The target was Immunity protein 50 from Pseudomonas, with the sequence: MGLITVEVSIEDLPITPTLMWSGIPLFDVGDGIRLVDYCKNNNIAILGIEGFKVKGSKRVPDMDCIVDFSSSLNEMNFALKSIDASRAIIENMSGSGIMMEFVLVRV

The starting design was a minibinder of 65 residues: RSYEEEYAERFERFFQEYVEEGGSPEEIALLEERLRNPLVVTDSNGFTFRRFPPSPEAEEFYRSL

Predicted complex (target, then binder):
């Protein structure tokens, strides 16, 4: 028996992103925490977070704000663990001006 | 396709955008090094995940918190 993961489309969720960048939803710290809390209440796991600084018409990846949980996908309670880690990481970004893109899955 | 492969594709795209922003050869080489050497972090709950090595500026910032 294998685990099956299905990517969750953020546009199907009742969460309004901070902005849409070329069709990609981005979240500031506050809205990101709201998204993470929604995921917790709906058993949605987080595979990763990618941080960006948005300057006019461009976005520049912030490598210091990129986190990849995918290597631990098979751990027990991955959804809750990825959610708890995500919240801690996002709270550490407070005041940074970072916009975040999330990859969400159901496991 | 695996989400690991999806992440590699996304990072390659962002790397190309950084090169197009006119990064110097030294900056490009540093970014490439960071992409090839992810850090494995274990949090207080024993949960293990990957990050990239921080820039010197970010490292100094986090130490000062």
């Amino acid at each position: 028996m294998g685990l099956i993961t299905v990517e969750v489309s953020i546009e199907d969720l009742p969460i309004t992103p901070t902005l849409m960048w070329s069709g990609i939803p981005l979240f500031d710290v506050g809205d990101g925490i709201r998204l993470v809390d929604y995921c917790k209440n709906n058993n949605i796991a987080i595979l990763g977070i990618e941080g960006f600084k948005v300057k006019g018409s461009k976005r520049v990846p912030d490598m210091d704000c990129i986190v990849d949980f995918s290597s631990s996908l098979n751990e027990m309670n991955f959804a809750l663990k990825s959610i708890d880690a995500s919240r801690a990481i996002i709270e550490n970004m407070s005041g940074s001006g970072i916009m975040m893109e999330f990859v969400l899955v159901r496991v | 396709r695996s989400y690991e492969e999806e992440y590699a594709e996304r990072f390659e795209r962002f790397f190309q955008e950084y090169v197009e922003e006119g990064g110097s050869p030294e900056e490009i080489a540093l970014l490439e090094e960071r992409l090839r050497n992810p850090l494995v972090v274990t949090d207080s709950n024993g949960f293990t995940f990957r990050r990239f090595p921080p820039s010197p500026e970010a490292e100094e910032f986090y130490r000062s918190l």

The site spread across the target's strands and onto a neighbouring helix. The binder's first helix lay over the strands, where its Arg10 paired with target Glu50 and Glu101. Its second strand formed a backbone hydrogen bond with target Asp68 and presented Phe47 and Phe49 to a largely nonpolar surface that included target Phe69, Phe78, Ala85 and Ile89. A target loop bearing Met63 and Asp64 met the binder's second and third helices and the loop after its second strand. All structures and binding outcomes described here came from computation, with none measured by experiment.

The first mutant, F11L, was a better predicted binder than the starting design. In the binder's first helix, Phe11 had rested against target Glu50 and Ile66, whereas leucine touched only Glu50. The lost contact did not explain the gain, although a smaller side chain may have let the helix settle more comfortably. This mutant became the parent sequence, the best design so far and the basis for subsequent replacements.

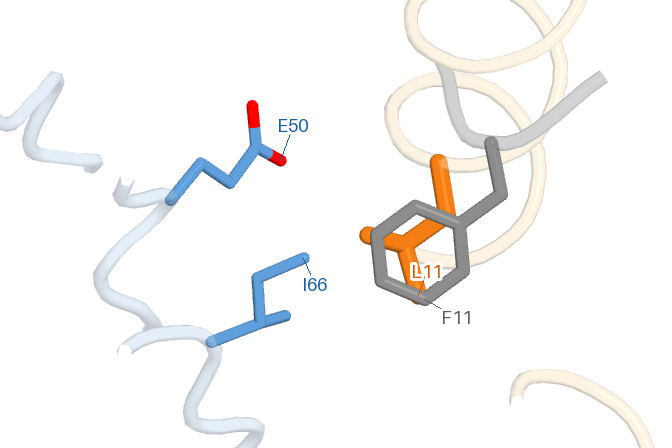
The F11L replacement beside target Glu50 and Ile66, with the old side chain in gray, the new one in orange and target residues in blue. These views use one predicted model apiece and draw its polar contacts as dashes; some don't hold up in repeat predictions, and the text doesn't count them.

F52N gave a poorer predicted binder and was set aside. Binder Phe52, in the loop after the second strand, had leaned on target Ile66. The mutant could not be placed reliably on the target, so its contacts were unknown, but a small polar amide was probably a poor partner for that hydrocarbon side chain.

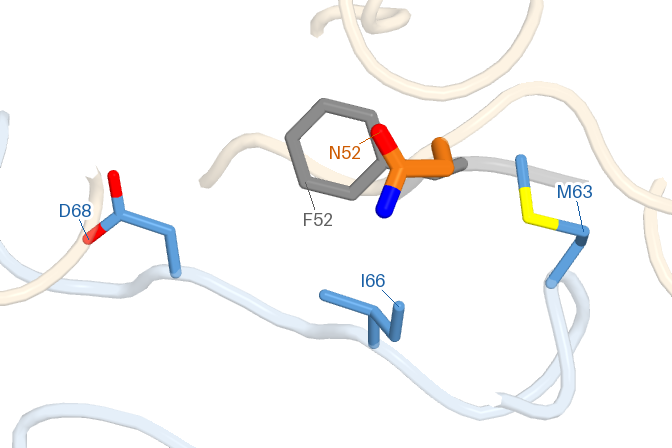
Binder replacement F52N, with target Met63, Ile66 and Asp68.

A mutant combining L35V, F47Q and Y62I was a far poorer predicted binder than the parent sequence. Binder Leu35 in the second helix had touched target Met63, and Tyr62 in the third had touched target Val60. Binder Phe47 had been surrounded by target Phe69, Ser72, Glu75, Phe78, Lys81, Ser82 and Ala85. No dependable model of the new complex emerged. Exchanging so enclosed a ring for a polar chain was a plausible cause, but its effect could not be separated from the others, and none of the replacements was kept.

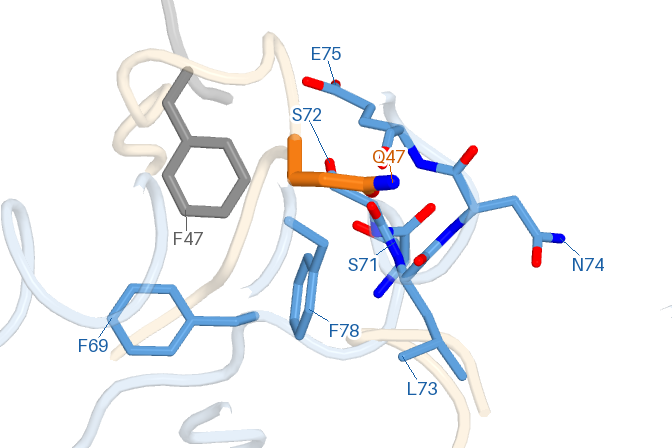
F47Q, with the mutant laid onto the earlier design's pose, among target residues including Phe69, Ser72, Glu75 and Phe78.

Pairing F47V with F52L also produced a far poorer predicted binder. Both replacements preserved nonpolar character while removing an aromatic ring, one from the pocket by target Phe69 and Phe78 and the other from beside target Ile66. The mutant's position on the target was uncertain. Valine may have been too short to fill the pocket, though the leucine could have contributed, and the parent sequence stood.

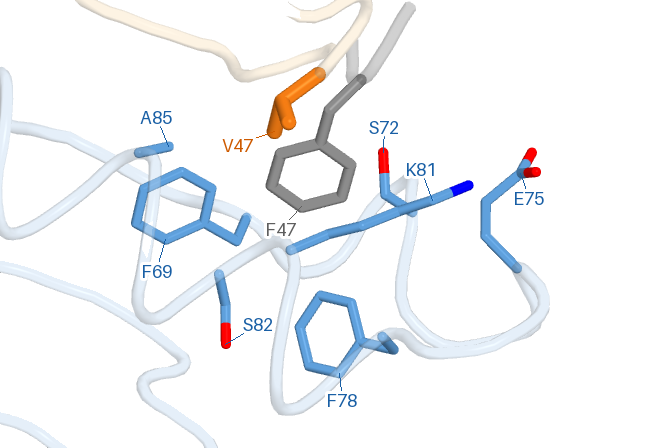
F47V amid target Phe69, Ser72, Glu75, Phe78, Lys81, Ser82 and Ala85.

With L31H, predicted binding was about the same, and the replacement was not adopted. Leu31, in the binder's second helix, had contacted target Pro61 and Met63, while histidine reached only Met63. Nearby, binder Arg34 gained a salt bridge and Ser55 gained hydrogen bonds to target Asp64, as binder Pro54 lost its packing against the same loop. These changes may have roughly cancelled.

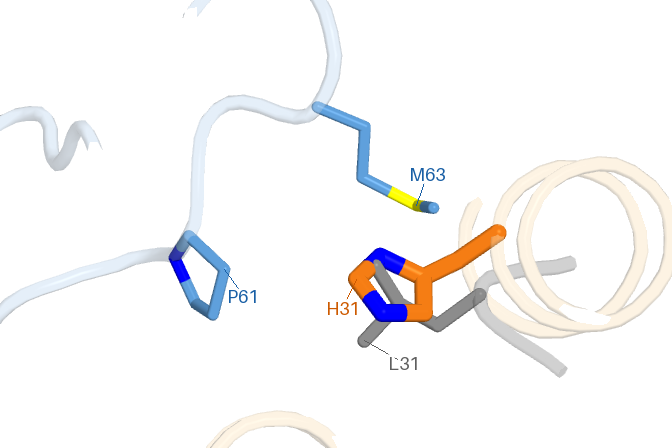
L31H next to target Pro61 and Met63.

The mutant F47Y was a poorer predicted binder, so phenylalanine stayed. Tyrosine added only a hydroxyl to the ring lodged between target Phe69 and the helix carrying Lys81 and Ala85, yet the complex could no longer be modelled with confidence. Because this replacement came alone, it showed that binder position 47 was sensitive in its own right. The pocket presumably lacked either the room or a hydrogen-bonding partner for the hydroxyl.

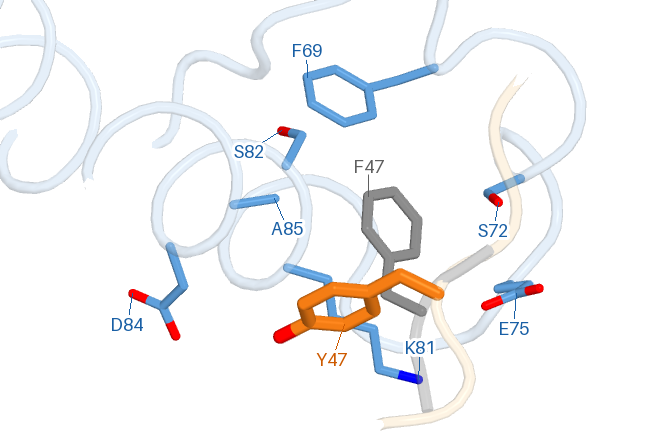
F47Y with surrounding target residues, including Phe69, Ser72, Lys81 and Ala85.

Together, F14L and P54V made a better predicted binder. In the binder's first helix, Phe14 had lain against target Phe52, Pro61 and Ile66, and leucine lay against target Glu50 and Phe52 instead. In the binder's loop, Pro54 had touched target Met63 and Asp64; valine kept the Met63 contact and made a backbone hydrogen bond to Asp64. Proline has no backbone NH to donate, which offered an attractive explanation, although neither replacement was tested alone. Binder Tyr7 also gained a hydrogen bond to target Glu50. Both replacements entered the parent sequence.

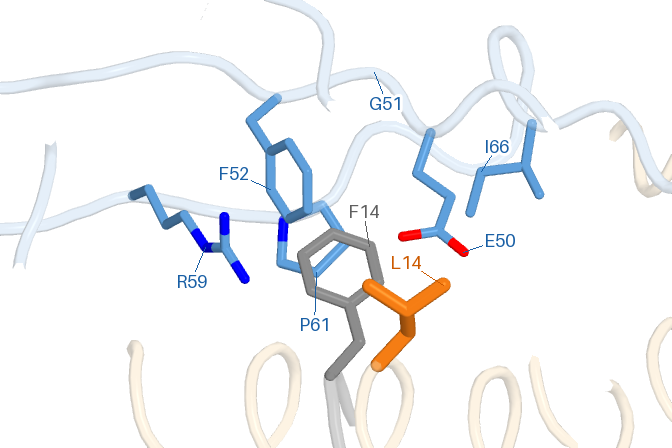
F14L near target Glu50, Phe52, Arg59, Pro61 and Ile66.

L31A yielded a better predicted binder and was carried forward. Alanine still reached target Met63 from the second helix, suggesting that the rest of the leucine was dispensable there. Elsewhere, binder Tyr3 gained packing with target Leu47 and binder Arg51 with target Ile66, while hydrogen bonds from binder Thr48 and Tyr62 were lost. The benefit may have come from a small adjustment of the whole interface, since the local contact did not account for it.

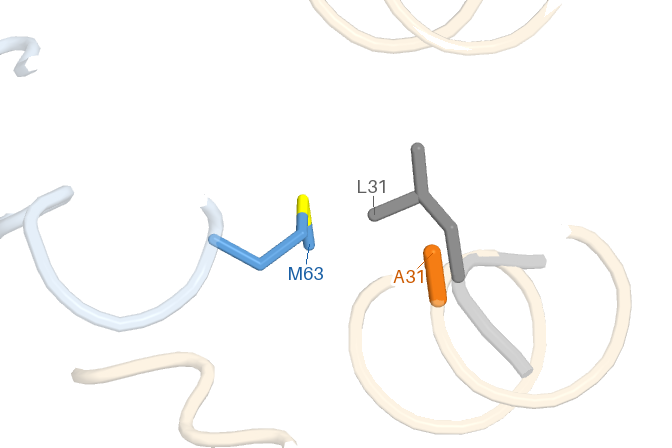
L31A beside target Met63.

A better predicted binder also resulted from R51Q, which joined the parent sequence. Arg51, on the binder's second strand, had hydrogen-bonded to the backbone of target Asp64 and Ile66 and lain along Ile66 and Val67. Glutamine retained only the Val67 contact. However, binder Tyr62 regained its hydrogen bond to the Asp64 backbone, and binder Leu14 and Phe61 reached target Ile66 and Ile89, respectively. A long, charged side chain is costly to confine and strip of water, and arginine's hydrogen bonds may not have repaid that cost.

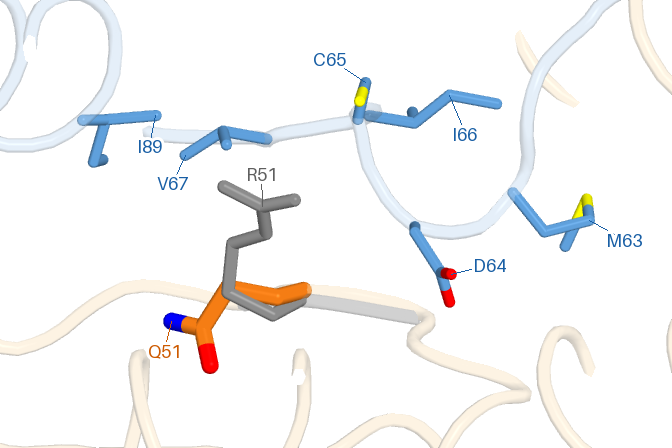
R51Q alongside the target segment from Met63 to Val67 and target Ile89.

The mutant carrying E4V, F49Y and S64R was a poorer predicted binder and was dropped. Valine at position 4 of the binder's first helix touched target Ser70 and Ser71, as glutamate had, and position 64 in the third helix made no lasting contact in either form. Binder Tyr49 occupied the same surroundings as phenylalanine, namely target Val67, Phe69, Ala85 and Ile89. Binder Phe61 and Tyr62, however, lost their packing on this patch. A hydroxyl in such nonpolar company may have been unfavourable, but the combined mutant could not establish that.

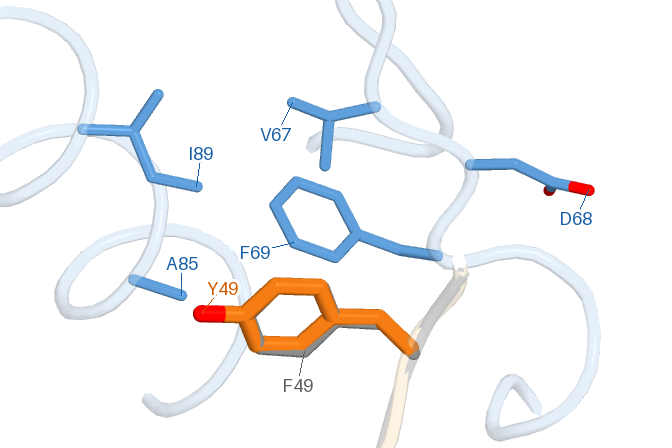
F49Y among target Val67, Asp68, Phe69, Ala85 and Ile89.

Combining Q51A, F52I and V54L gave a better predicted binder, and all three were retained. Alanine at binder position 51 only grazed target Ile66 and Val67. Binder Phe52 had by then been touching target Ile66 and Asp68, whereas isoleucine sat against Met63 and Ile66, a wholly nonpolar pairing suited to a branched hydrocarbon. Binder Leu54 preserved valine's Met63 contact and backbone hydrogen bond to Asp64. A closer fit around Met63 was a reasonable inference, although some packing was lost elsewhere and no single replacement could be credited.

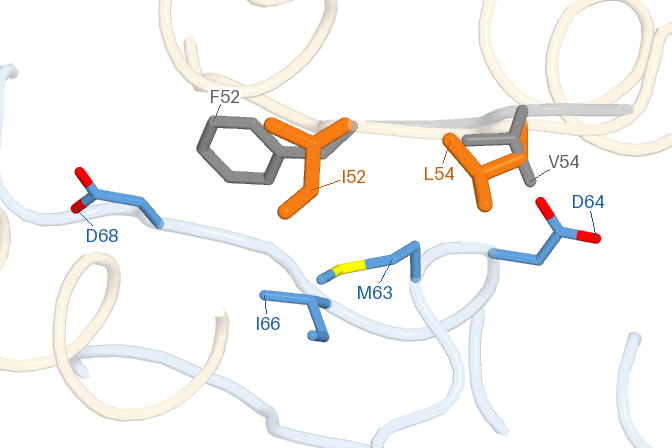
F52I and V54L with target Met63, Asp64, Ile66 and Asp68.

Y7M was neither a clearly better nor a clearly poorer predicted binder, and the parent sequence kept its tyrosine. From the first helix, binder Tyr7 had covered target Leu47, Gly48, Asp68 and Val103 and hydrogen-bonded to Glu50. Methionine lost that bond and the Gly48 contact, but held the others and added target Ser70. Binder Tyr3 also gained contacts, while binder Glu6 came close to the like-charged target Glu7. A flexible nonpolar chain thus appeared able to stand in for the ring.

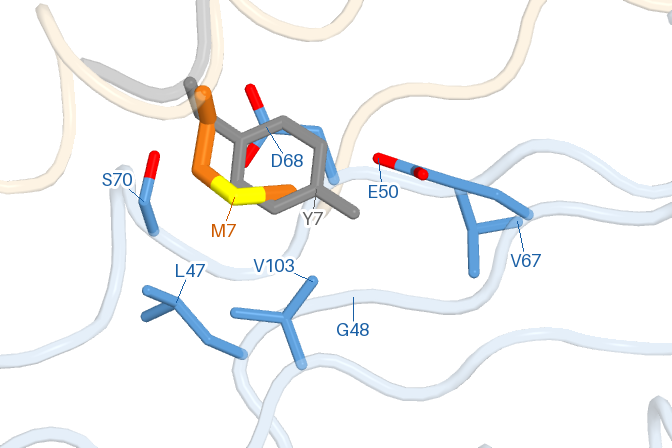
Y7M over target Leu47, Gly48, Glu50, Asp68, Ser70 and Val103.

The double mutant R50Q and L54Y was a far poorer predicted binder and went no further. Its backbone hydrogen bonds survived, from binder position 50 to target Asp68 and from position 54 to target Asp64. Tyrosine, though, lost leucine's packing against target Met63, and the distant binder Tyr3 lost its hold on target Thr5 and Leu73. The bulky ring may have shifted the binder, or removing a positive charge near Asp68 may have weakened attraction; these possibilities were not separated.

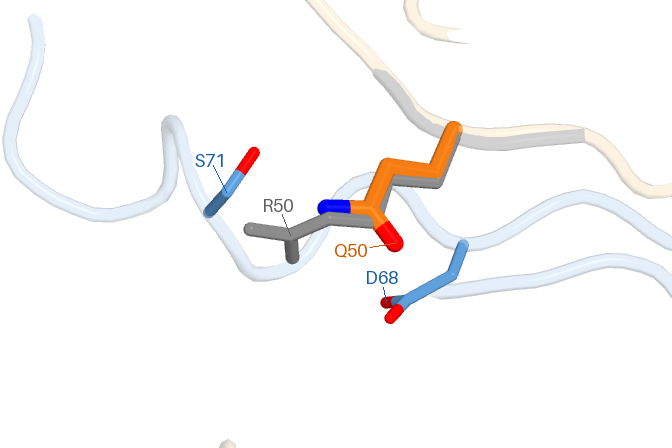
R50Q beside target Asp68 and Ser71.

L14K made a poorer predicted binder, leaving leucine in place. Binder Leu14 had packed against target Glu50, Phe52 and Ile66. Lysine gave up Ile66 and formed salt bridges with target Glu50 and Glu101, but it also approached the positively charged target Arg59. With binder Arg10 already serving those glutamates, the added ion pairs probably could not offset the repulsion, the lost nonpolar contact and the cost of partly burying a charge.

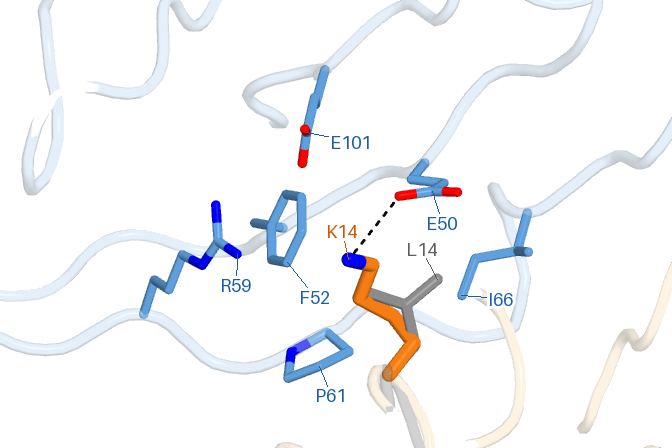
L14K among target Glu50, Phe52, Arg59, Pro61, Ile66 and Glu101.

When Y7F was joined with F49Y, the result was a far poorer predicted binder, and neither was kept. Binder Phe7 lacked the hydrogen bond to target Glu50 and, of tyrosine's packing partners, retained only Asp68. Binder Tyr49 still touched target Val67, Phe69 and Ile89, while binder Tyr3 and Glu4 lost contacts at the start of the first helix. Since methionine had managed without the Glu50 bond, its loss alone seemed an insufficient explanation. Reduced packing at position 7, the hydroxyl at position 49, or both were likelier causes.

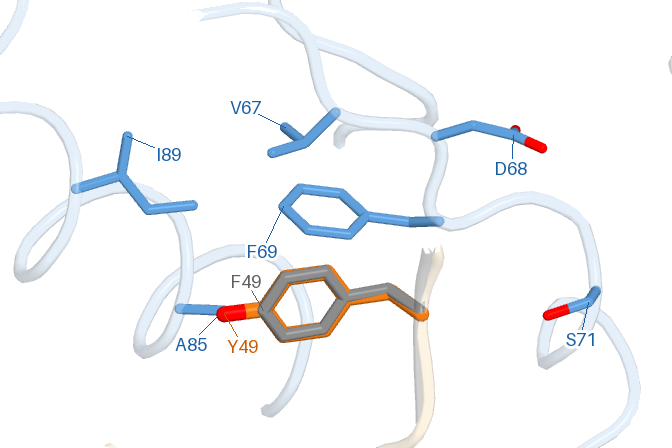
F49Y with target Val67, Asp68, Phe69, Ser71, Ala85 and Ile89.

The replacements Y3N, N45E and Y62F together gave a poorer predicted binder and were discarded. Binder Tyr3 had hydrogen-bonded to the backbone of target Thr5 and packed against Thr5, Leu47 and Leu73; the shorter asparagine reached only Leu73. In a binder loop, Asn45 had merely brushed target Lys81 and Asp84, and glutamate made no persistent contact. Binder Phe62 stayed against target Val67 and Ile89 but could not make tyrosine's hydrogen bond to the Asp64 backbone. The loss of either tyrosine could have mattered.

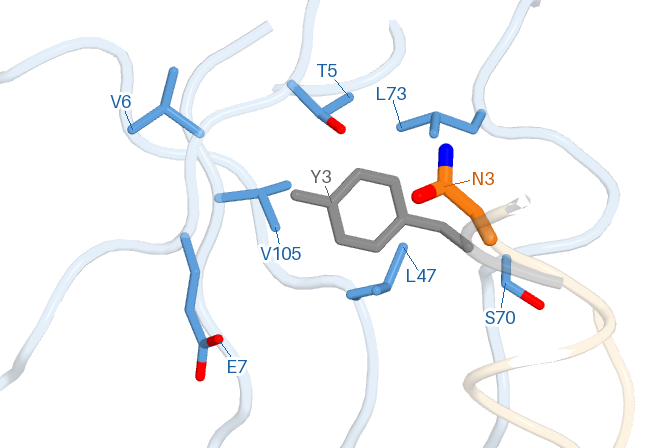
Y3N near target residues including Thr5, Glu7, Leu47, Leu73 and Val105.

F15I with D43I proved a far poorer predicted binder, so the parent sequence was unchanged. Phe15 in the binder's first helix had scarcely reached target Met63, and isoleucine packed against it. Asp43 in the binder's first strand had made only glancing contact with target Ala85, and isoleucine there had no stable partner. These contacts did not explain so large a decline, which may have arisen within the binder's own fold.

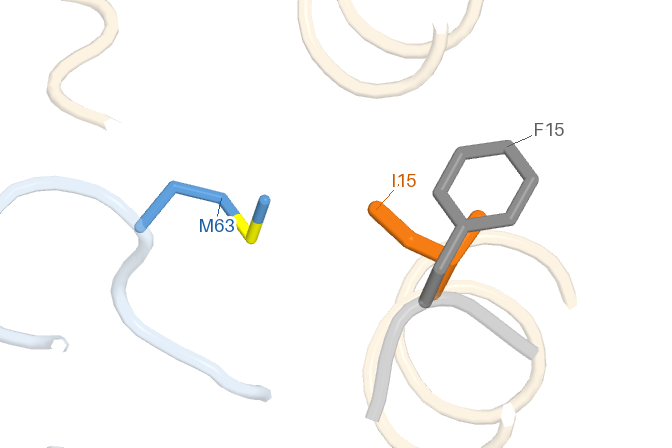
F15I next to target Met63.

The best design overall was therefore the mutant that introduced Q51A, F52I and V54L. It differed from the start by F11L, F14L, L31A, R51A, F52I and P54L, and was a far better predicted binder, with a confidently modelled interface. Its sequence was: RSYEEEYAERLERLFQEYVEEGGSPEEIALAEERLRNPLVVTDSNGFTFRAIPLSPEAEEFYRSL

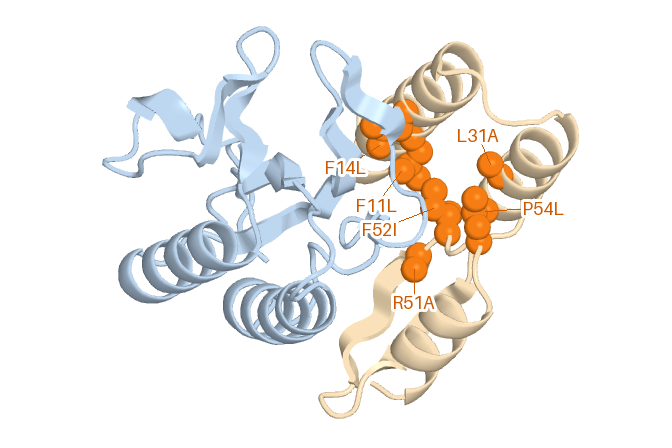
The whole final complex, with the target in pale blue, the binder in pale orange and the side chains that differ from the start as orange spheres.

Against this target, the predictions favoured a binder strand hydrogen-bonded through its backbone to target Asp68 and Ser72, with phenylalanines at positions 47 and 49 facing the nonpolar surface around target Phe69. They favoured aliphatic side chains at binder positions 52 and 54 beside target Met63, a backbone hydrogen bond from position 54 to target Asp64, leucines at 11 and 14, and small residues at 31 and 51, although several of these were assessed only in combination. The preferred design also kept binder Arg10 against target Glu50 and Glu101, Arg50 on the strand, tyrosines at 3 and 62 bonded to the target backbone, and broad packing at position 7, where methionine served about as well as tyrosine.

The predictions disfavoured tyrosine at binder position 47, asparagine at 52 and lysine at 14, despite the salt bridges that lysine made. Combinations that shrank Phe47, placed tyrosine at 49 or 54, or put isoleucines at 15 and 43 also fared poorly. In general, well-fitted nonpolar side chains around a hydrogen-bonded backbone served predicted binding better than polar groups added to the target's nonpolar patches.